Designing a minibinder for an ANR family transcriptional regulator

An exposed phenylalanine stands out on our target, an ANR family transcriptional regulator from an unclassified Acidovorax, and two helices of a 74-residue minibinder meet around its ring.

Target sequence: MAVEFFLIDAPHTVPVKHAAWQEALARWRIAADRVFQCESWDHSQFERLNQVAVDAKQEADRLEQVARMAWRSAPQSNGNC

Starting binder: SLSLLQSIYPKYLEAAASVSSSETLREMGELLEQDLQRVKEEVKRRGEEGEEEEERVERASSNMRSFFSSFVSN

Structure prediction before any mutation:
């Protein structure tokens, strides 16, 4: 096979950005789980944990957009479906 | 006990982690509110722990509502 780099920029860009997005989702899930396990009357703890979850979700959303842009910029070898 | 709430939370957390659109998160929040309302009615119907358990469920519902609202209000 003499194909040099049919995934131009994709080997370094798409997998790296996908992994970063998945890590941010994992952080958001951990932060959200802490919010749900917080005792209901500990209001200041809830507000702190909720803010951490909000920040983590915003970061995950940013990284999702970055990964989606990288994926759309890469050549799509699968034209089906 | 909080077993009813514990059975609801992981399902919504897992679904939310796989969904990124604000519209789908809003729909999940509506479904979550329905499930929380069912839990509140079940606790009231049981009458096992009385007013304190009803207040805990109400506070947990408020916290979960605030949690999901935080991602919709951009």
């Amino acid at each position: 096979m003499a194909v040099e780099f049919f995934l131009i920029d994709a080997p370094h860009t798409v997998p790296v950005k996908h992994a970063a997005w998945q890590e941010a989702l994992a952080r958001w899930r951990i932060a959200a789980d802490r919010v749900f396990q917080c005792e209901s009357w500990d209001h200041s703890q809830f507000e702190r944990l909720n803010q951490v979850a909000v920040d983590a979700k915003q970061e995950a959303d940013r990284l999702e957009q970055v990964a989606r842009m990288a994926w759309r910029s890469a050549p799509q070898s699968n034209g089906n479906c | 006990s909080l077993s009813l709430l514990q059975s609801i939370y992981p399902k919504y957390l897992e679904a939310a982690a796989s969904v990124s659109s604000s519209e789908t998160l809003r729909e999940m929040g509506e479904l979550l509110e329905q499930d929380l309302q069912r839990v509140k009615e079940e606790v009231k119907r049981r009458g096992e722990e009385g007013e304190e358990e009803e207040e805990r469920v109400e506070r947990a519902s408020s916290n979960m509502r605030s949690f999901f609202s935080s991602f919709v209000s951009n």

That ring is target F36, touched by Y9 and L13 on binder helix 1 and by M64, F67 and F68 on helix 3. Helix 3 also reaches target W28, F46 and N50. Every structure and outcome here comes from computer prediction, with nothing measured at the bench. Each round mutates the parent sequence, the best binder so far, and only improvements are carried forward.

1. Problem: Does binding survive F67Y and F71I intact? Solution: No, it is predicted to weaken. In the parent, F67 lies against target W28, A32, V35 and F36, and F71 against target W28, A53, V54 and K57. With a hydroxyl added to one ring and the other ring removed, the binder cannot be placed reliably. Either mutation could be responsible.

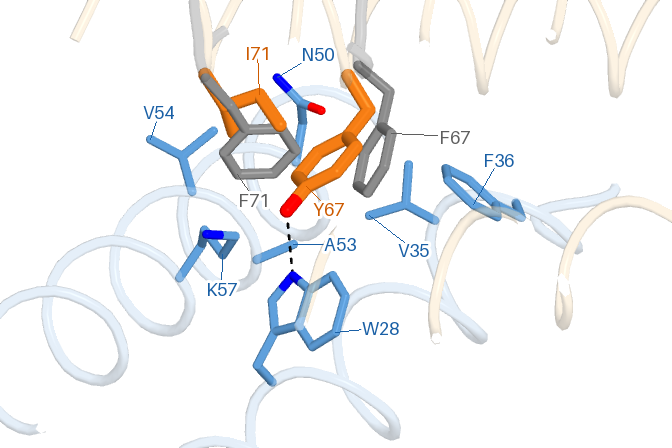
F67Y and F71I near target W28, F36 and K57, with old side chains gray, new ones orange and target residues blue. Dashes in these pictures mark polar contacts in a single prediction; a bond that most other predictions lack is treated as absent in the text.

2. Problem: True or false: Y9W with S66I would cost some binding. Solution: False; predicted binding improves. On helix 1, W9 keeps the tyrosine's contact with target F36, reaches target A32 and hydrogen-bonds to target D33, as suits a broad ring bearing an NH. On helix 3, I66 offers target F46 more nonpolar surface than serine does. Either may help, and both enter the parent sequence.

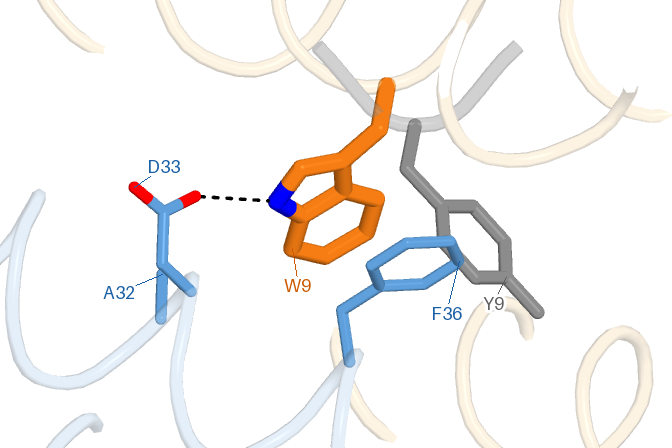
Y9W beside target A32, D33 and F36.

3. Problem: Would you judge whether V19T makes a better or a worse binder? Solution: A worse one, by prediction. Loop residue V19 grazes target K57, whereas threonine finds no lasting partner. Binder W9 also loses target A32 and D33, and binder L5 loses target F36, suggesting that helix 1 shifts.

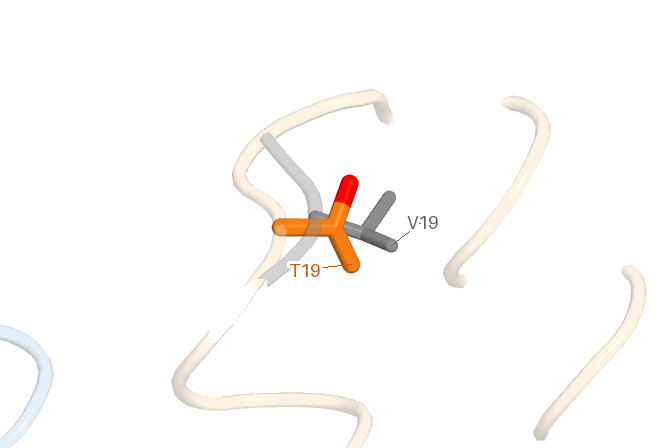
V19T, with the old binder laid onto the new pose and no target residue close enough to draw.

4. Problem: Does binding come through W9F, I66S, F67H and F71V intact? Solution: No, predicted binding falls sharply, and no dependable pose emerges. The mutations remove the hydrogen-bond donor to target D33 and shrink the side chains covering target F46 and W28. Lost nonpolar surface is a plausible cause, though we cannot apportion it.

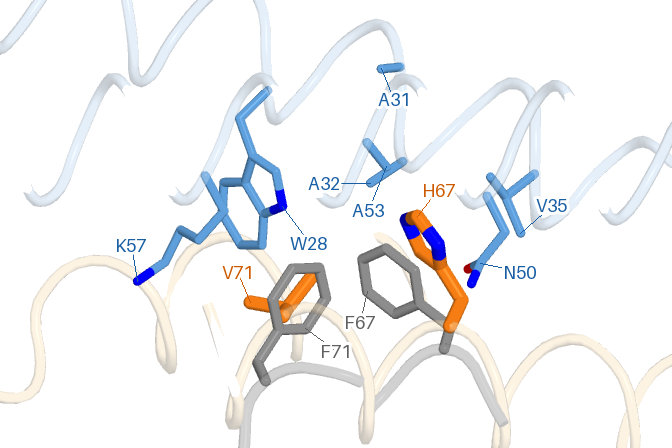
F67H and F71V laid onto the earlier pose, near target W28, V35 and A53.

5. Problem: True or false: S70E would sacrifice some binding. Solution: True, and the predicted loss is large. S70 on helix 3 hydrogen-bonds to target N50. A longer, charged glutamate may fit that spot poorly, but the variant's pose is too uncertain to confirm this.

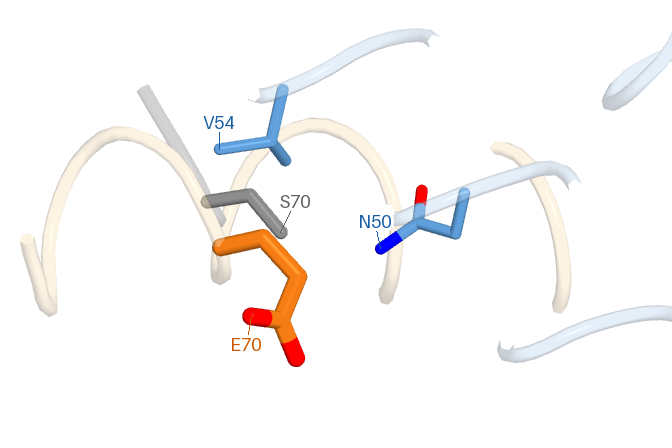
S70E beside target N50 and V54.

6. Problem: Do Q6W, R59T, F67H and F71A give a better or a worse binder? Solution: A far worse one in the model, with no trustworthy pose. In the parent, Q6 touches target F36, R59 touches target S40, and F67 and F71 both cover target W28 and A53. Uncovering that nonpolar patch may contribute, but no mutation is isolated.

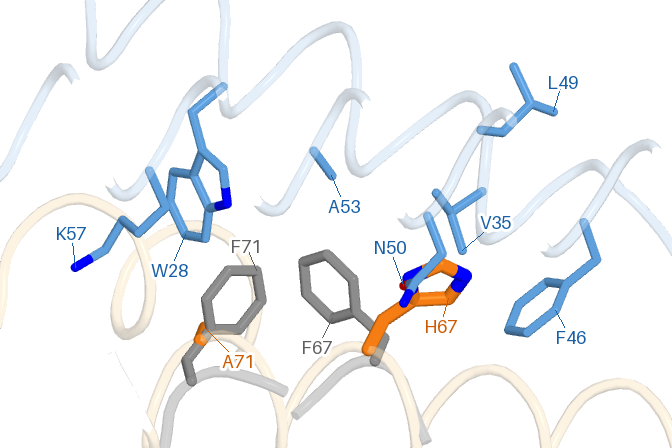
F67H and F71A laid onto the earlier pose, near target W28, V35 and A53.

7. Problem: Does binding withstand A17F and F67Q? Solution: No, it is predicted to weaken greatly, leaving the pose unresolved. A17 on helix 1 and F67 on helix 3 both meet target W28. The new ring may crowd that tryptophan, while polar glutamine probably suits the nonpolar surroundings poorly.

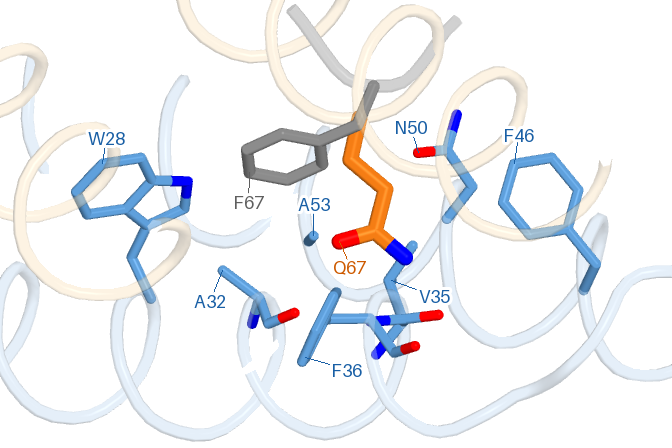
F67Q laid onto the earlier pose, near target W28, A32, V35 and A53.

8. Problem: True or false: L13N would cost some binding. Solution: True, modelled binding drops. Leucine on helix 1 rests against target W28 and A32, whereas asparagine only brushes target R29 and A32. Binder L5 loses target F36, and binder W9 its hydrogen bond to target D33. A short amide seems a poor substitute for hydrocarbon here.

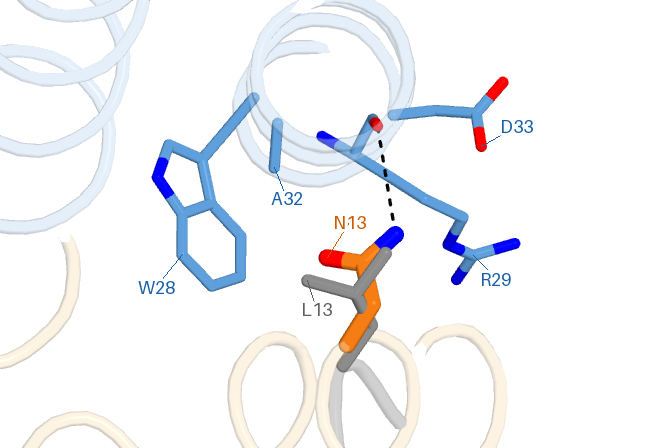
L13N beside target W28, R29, A32 and D33.

9. Problem: Could you assess whether N63V leaves the binder better or worse? Solution: Far worse, as computed. N63 on helix 3 sits against target F46, but the valine variant finds no convincing pose. An aromatic neighbour does not guarantee that a greasier residue helps; asparagine's shape or polarity may matter.

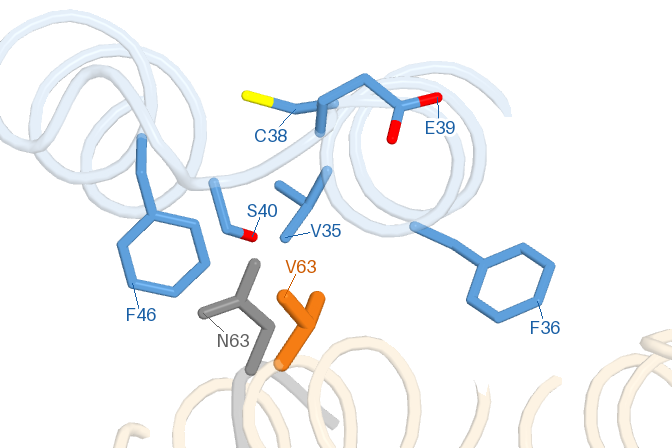
N63V near target F36, S40 and F46.

10. Problem: Does binding survive L5I, W9F, S70F and F71V? Solution: No, the predicted loss is severe, and the placement is uncertain. The mutations reshape two side chains on target F36, remove the groups that hydrogen-bond to target D33 and N50, and take a ring off target W28. Their effects cannot be separated.

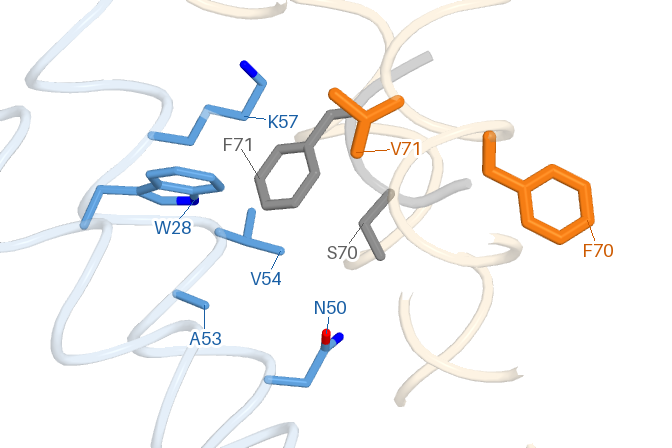
F71V and S70F near target W28, N50 and K57.

11. Problem: True or false: N63R with F71D would give up some binding. Solution: True, a great deal by prediction, and no reliable pose remains. Long arginine replaces the compact amide against target F46, and aspartate replaces the ring on target W28, A53, V54 and K57. Burying either charge could be costly.

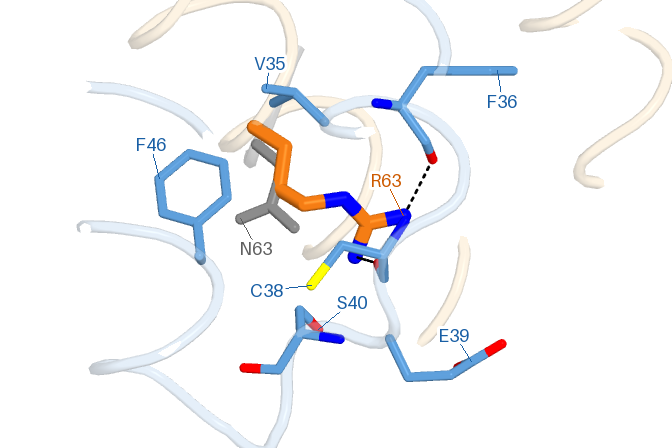
N63R near target F36, E39, S40 and F46.

12. Problem: Would you call the A15I variant better or worse? Solution: Far better in the prediction, and it becomes the parent sequence. Neither residue at this helix 1 position touches the target consistently, so the contacts do not explain the gain. An effect on the binder's own fold is one possibility.

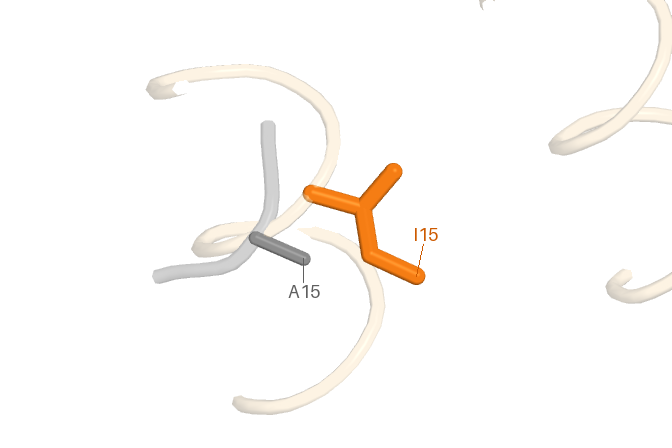
A15I, with no target residue close enough to draw.

13. Problem: Does binding survive Q6E, W9F, V19T and F71L intact? Solution: Yes, and it is predicted to improve, so all four join the parent sequence. E6 still touches target F36, while F9 keeps target A32 and F36 without the hydrogen bond to target D33. L71 retains only target K57. In the loop, T19 turns a glancing contact with target K57 into a backbone hydrogen bond, and binder S20 settles against target D61. No mutation earns the credit alone, but V19T hurts by itself in round 3, so context may matter.

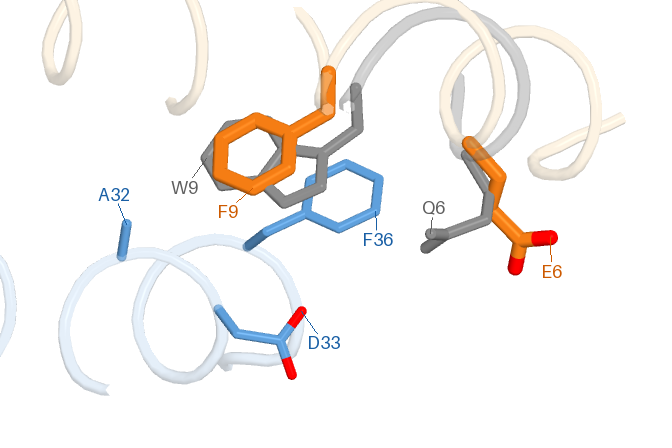
W9F and Q6E beside target A32, D33 and F36.

14. Problem: True or false: E6M with S20Y would cost some binding. Solution: True, predicted binding falls steeply. M6 stays on target F36, and Y20 trades target D61 for target W21, E64 and R68. Binder F67 gains target F36 as binder L5 loses it, and binder A16 and T19 lose their backbone hydrogen bonds to target K57. The new contacts may come at the price of displacing the loop.

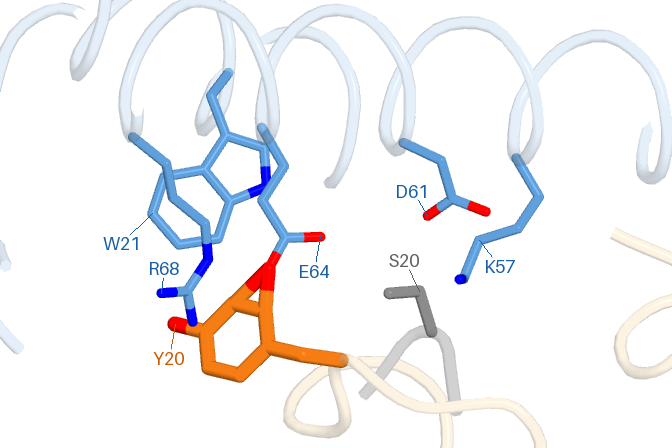
S20Y near target W21, K57, D61, E64 and R68.

15. Problem: Do you judge the binder better or worse with S70Y and L71V? Solution: Worse, in the model. Y70 gives up target N50 to lie along target V54, K57 and Q58, hydrogen-bonding to the last. V71 leaves target K57 and only skims target W28. Despite new contacts with target D33 and E64, the backbone hydrogen bonds to target K57 again vanish, as does the contact with target D61, which may outweigh the gains.

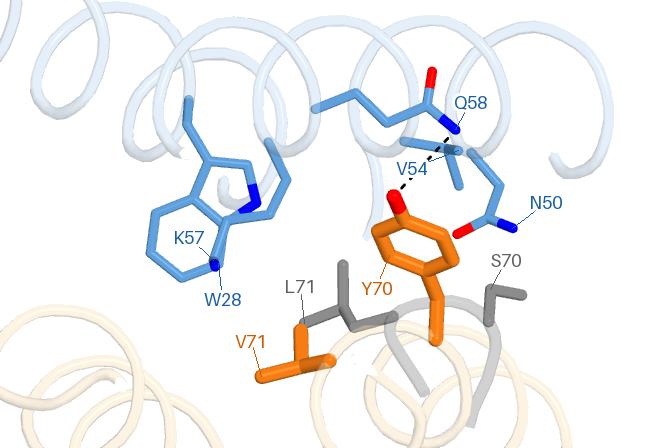
S70Y and L71V near target W28, N50, K57 and Q58.

16. Problem: Does binding come through F9G intact? Solution: No, it is expected to weaken. F9 covers target A32 and F36, while glycine scarcely reaches the latter. Binder L13, F67 and F68 move onto that ring as binder L5 and E6 leave it, and binder A16 loses its hydrogen bond to target K57. The repacking apparently falls short, and glycine may also loosen helix 1.

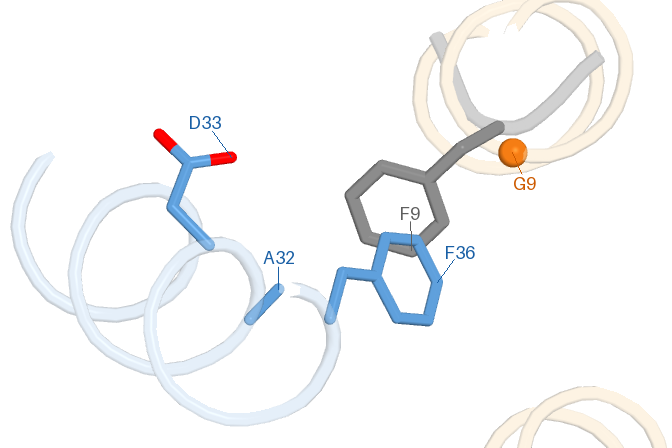
F9G beside target A32, D33 and F36.

17. Problem: True or false: F9V, E14Y, S70T and L71A would forfeit some binding. Solution: True, the computed loss is large, with no credible pose. E14Y removes the charge behind a salt bridge from helix 1 to target R29. The others shrink the side chains on target F36 and K57 and add a methyl beside the hydroxyl that meets target N50. Any could contribute.

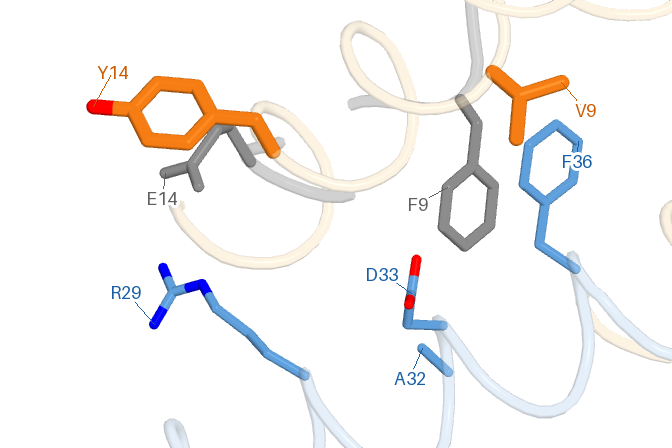
F9V and E14Y laid onto the earlier pose, near target R29, A32 and F36.

18. Problem: Could I ask whether F67G makes a better or a worse binder? Solution: A far worse one, by prediction. F67 spans target W28, A32, V35 and A53, and without it the binder has no well-defined placement. Glycine may destabilize helix 3, but the setbacks involving tyrosine, histidine and glutamine also fit a need for a nonpolar ring.

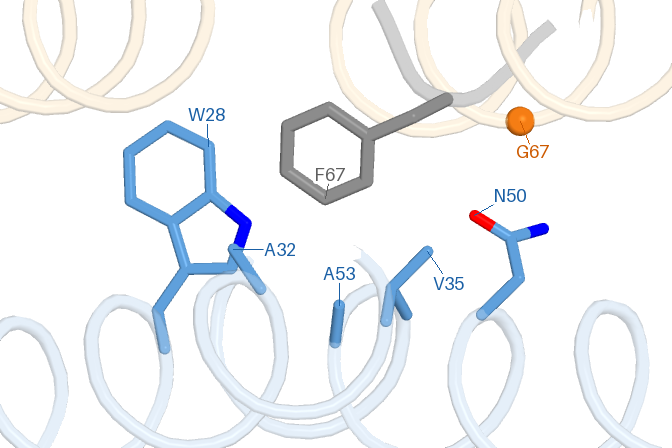
F67G near target W28, A32, V35 and A53.

The best design comes from round 13 and is predicted to bind far better than the start, with a confidently modelled interface. It carries Q6E, Y9F, A15I, V19T, S66I and F71L.

Final sequence: SLSLLESIFPKYLEIAASTSSSETLREMGELLEQDLQRVKEEVKRRGEEGEEEEERVERASSNMRIFFSSLVSN

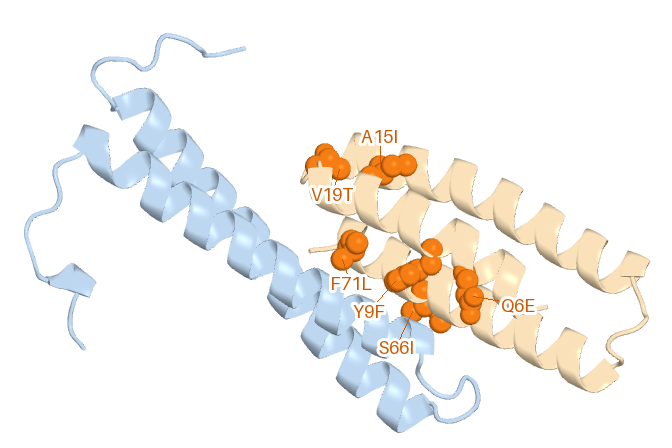
The final complex, with the target pale blue, the binder pale orange and side chains that differ from the start as orange spheres.

What, then, does this target want? The predictions favor nonpolar cover for target W28, A32 and F36, supplied by phenylalanine at binder position 67, leucine at 13 and an aromatic ring at 9. They favor compact polar residues at binder positions 63 and 70: asparagine against target F46, and serine hydrogen-bonded to target N50. The favored design also has I66 on target F46, E14 paired with target R29, and backbone hydrogen bonds from A16 and T19 to target K57. Binder I15 helps without steady contact, and leucine can serve at 71 alongside its companion mutations.

The predictions argue against glycine at binder positions 9 or 67, asparagine at 13, valine at 63 and glutamate at 70. Less firmly, because the mutations come in groups, they discourage polar replacements at 67, small or charged residues at 71, and bulky rings at 20 or 70, even when those rings reach more of the target.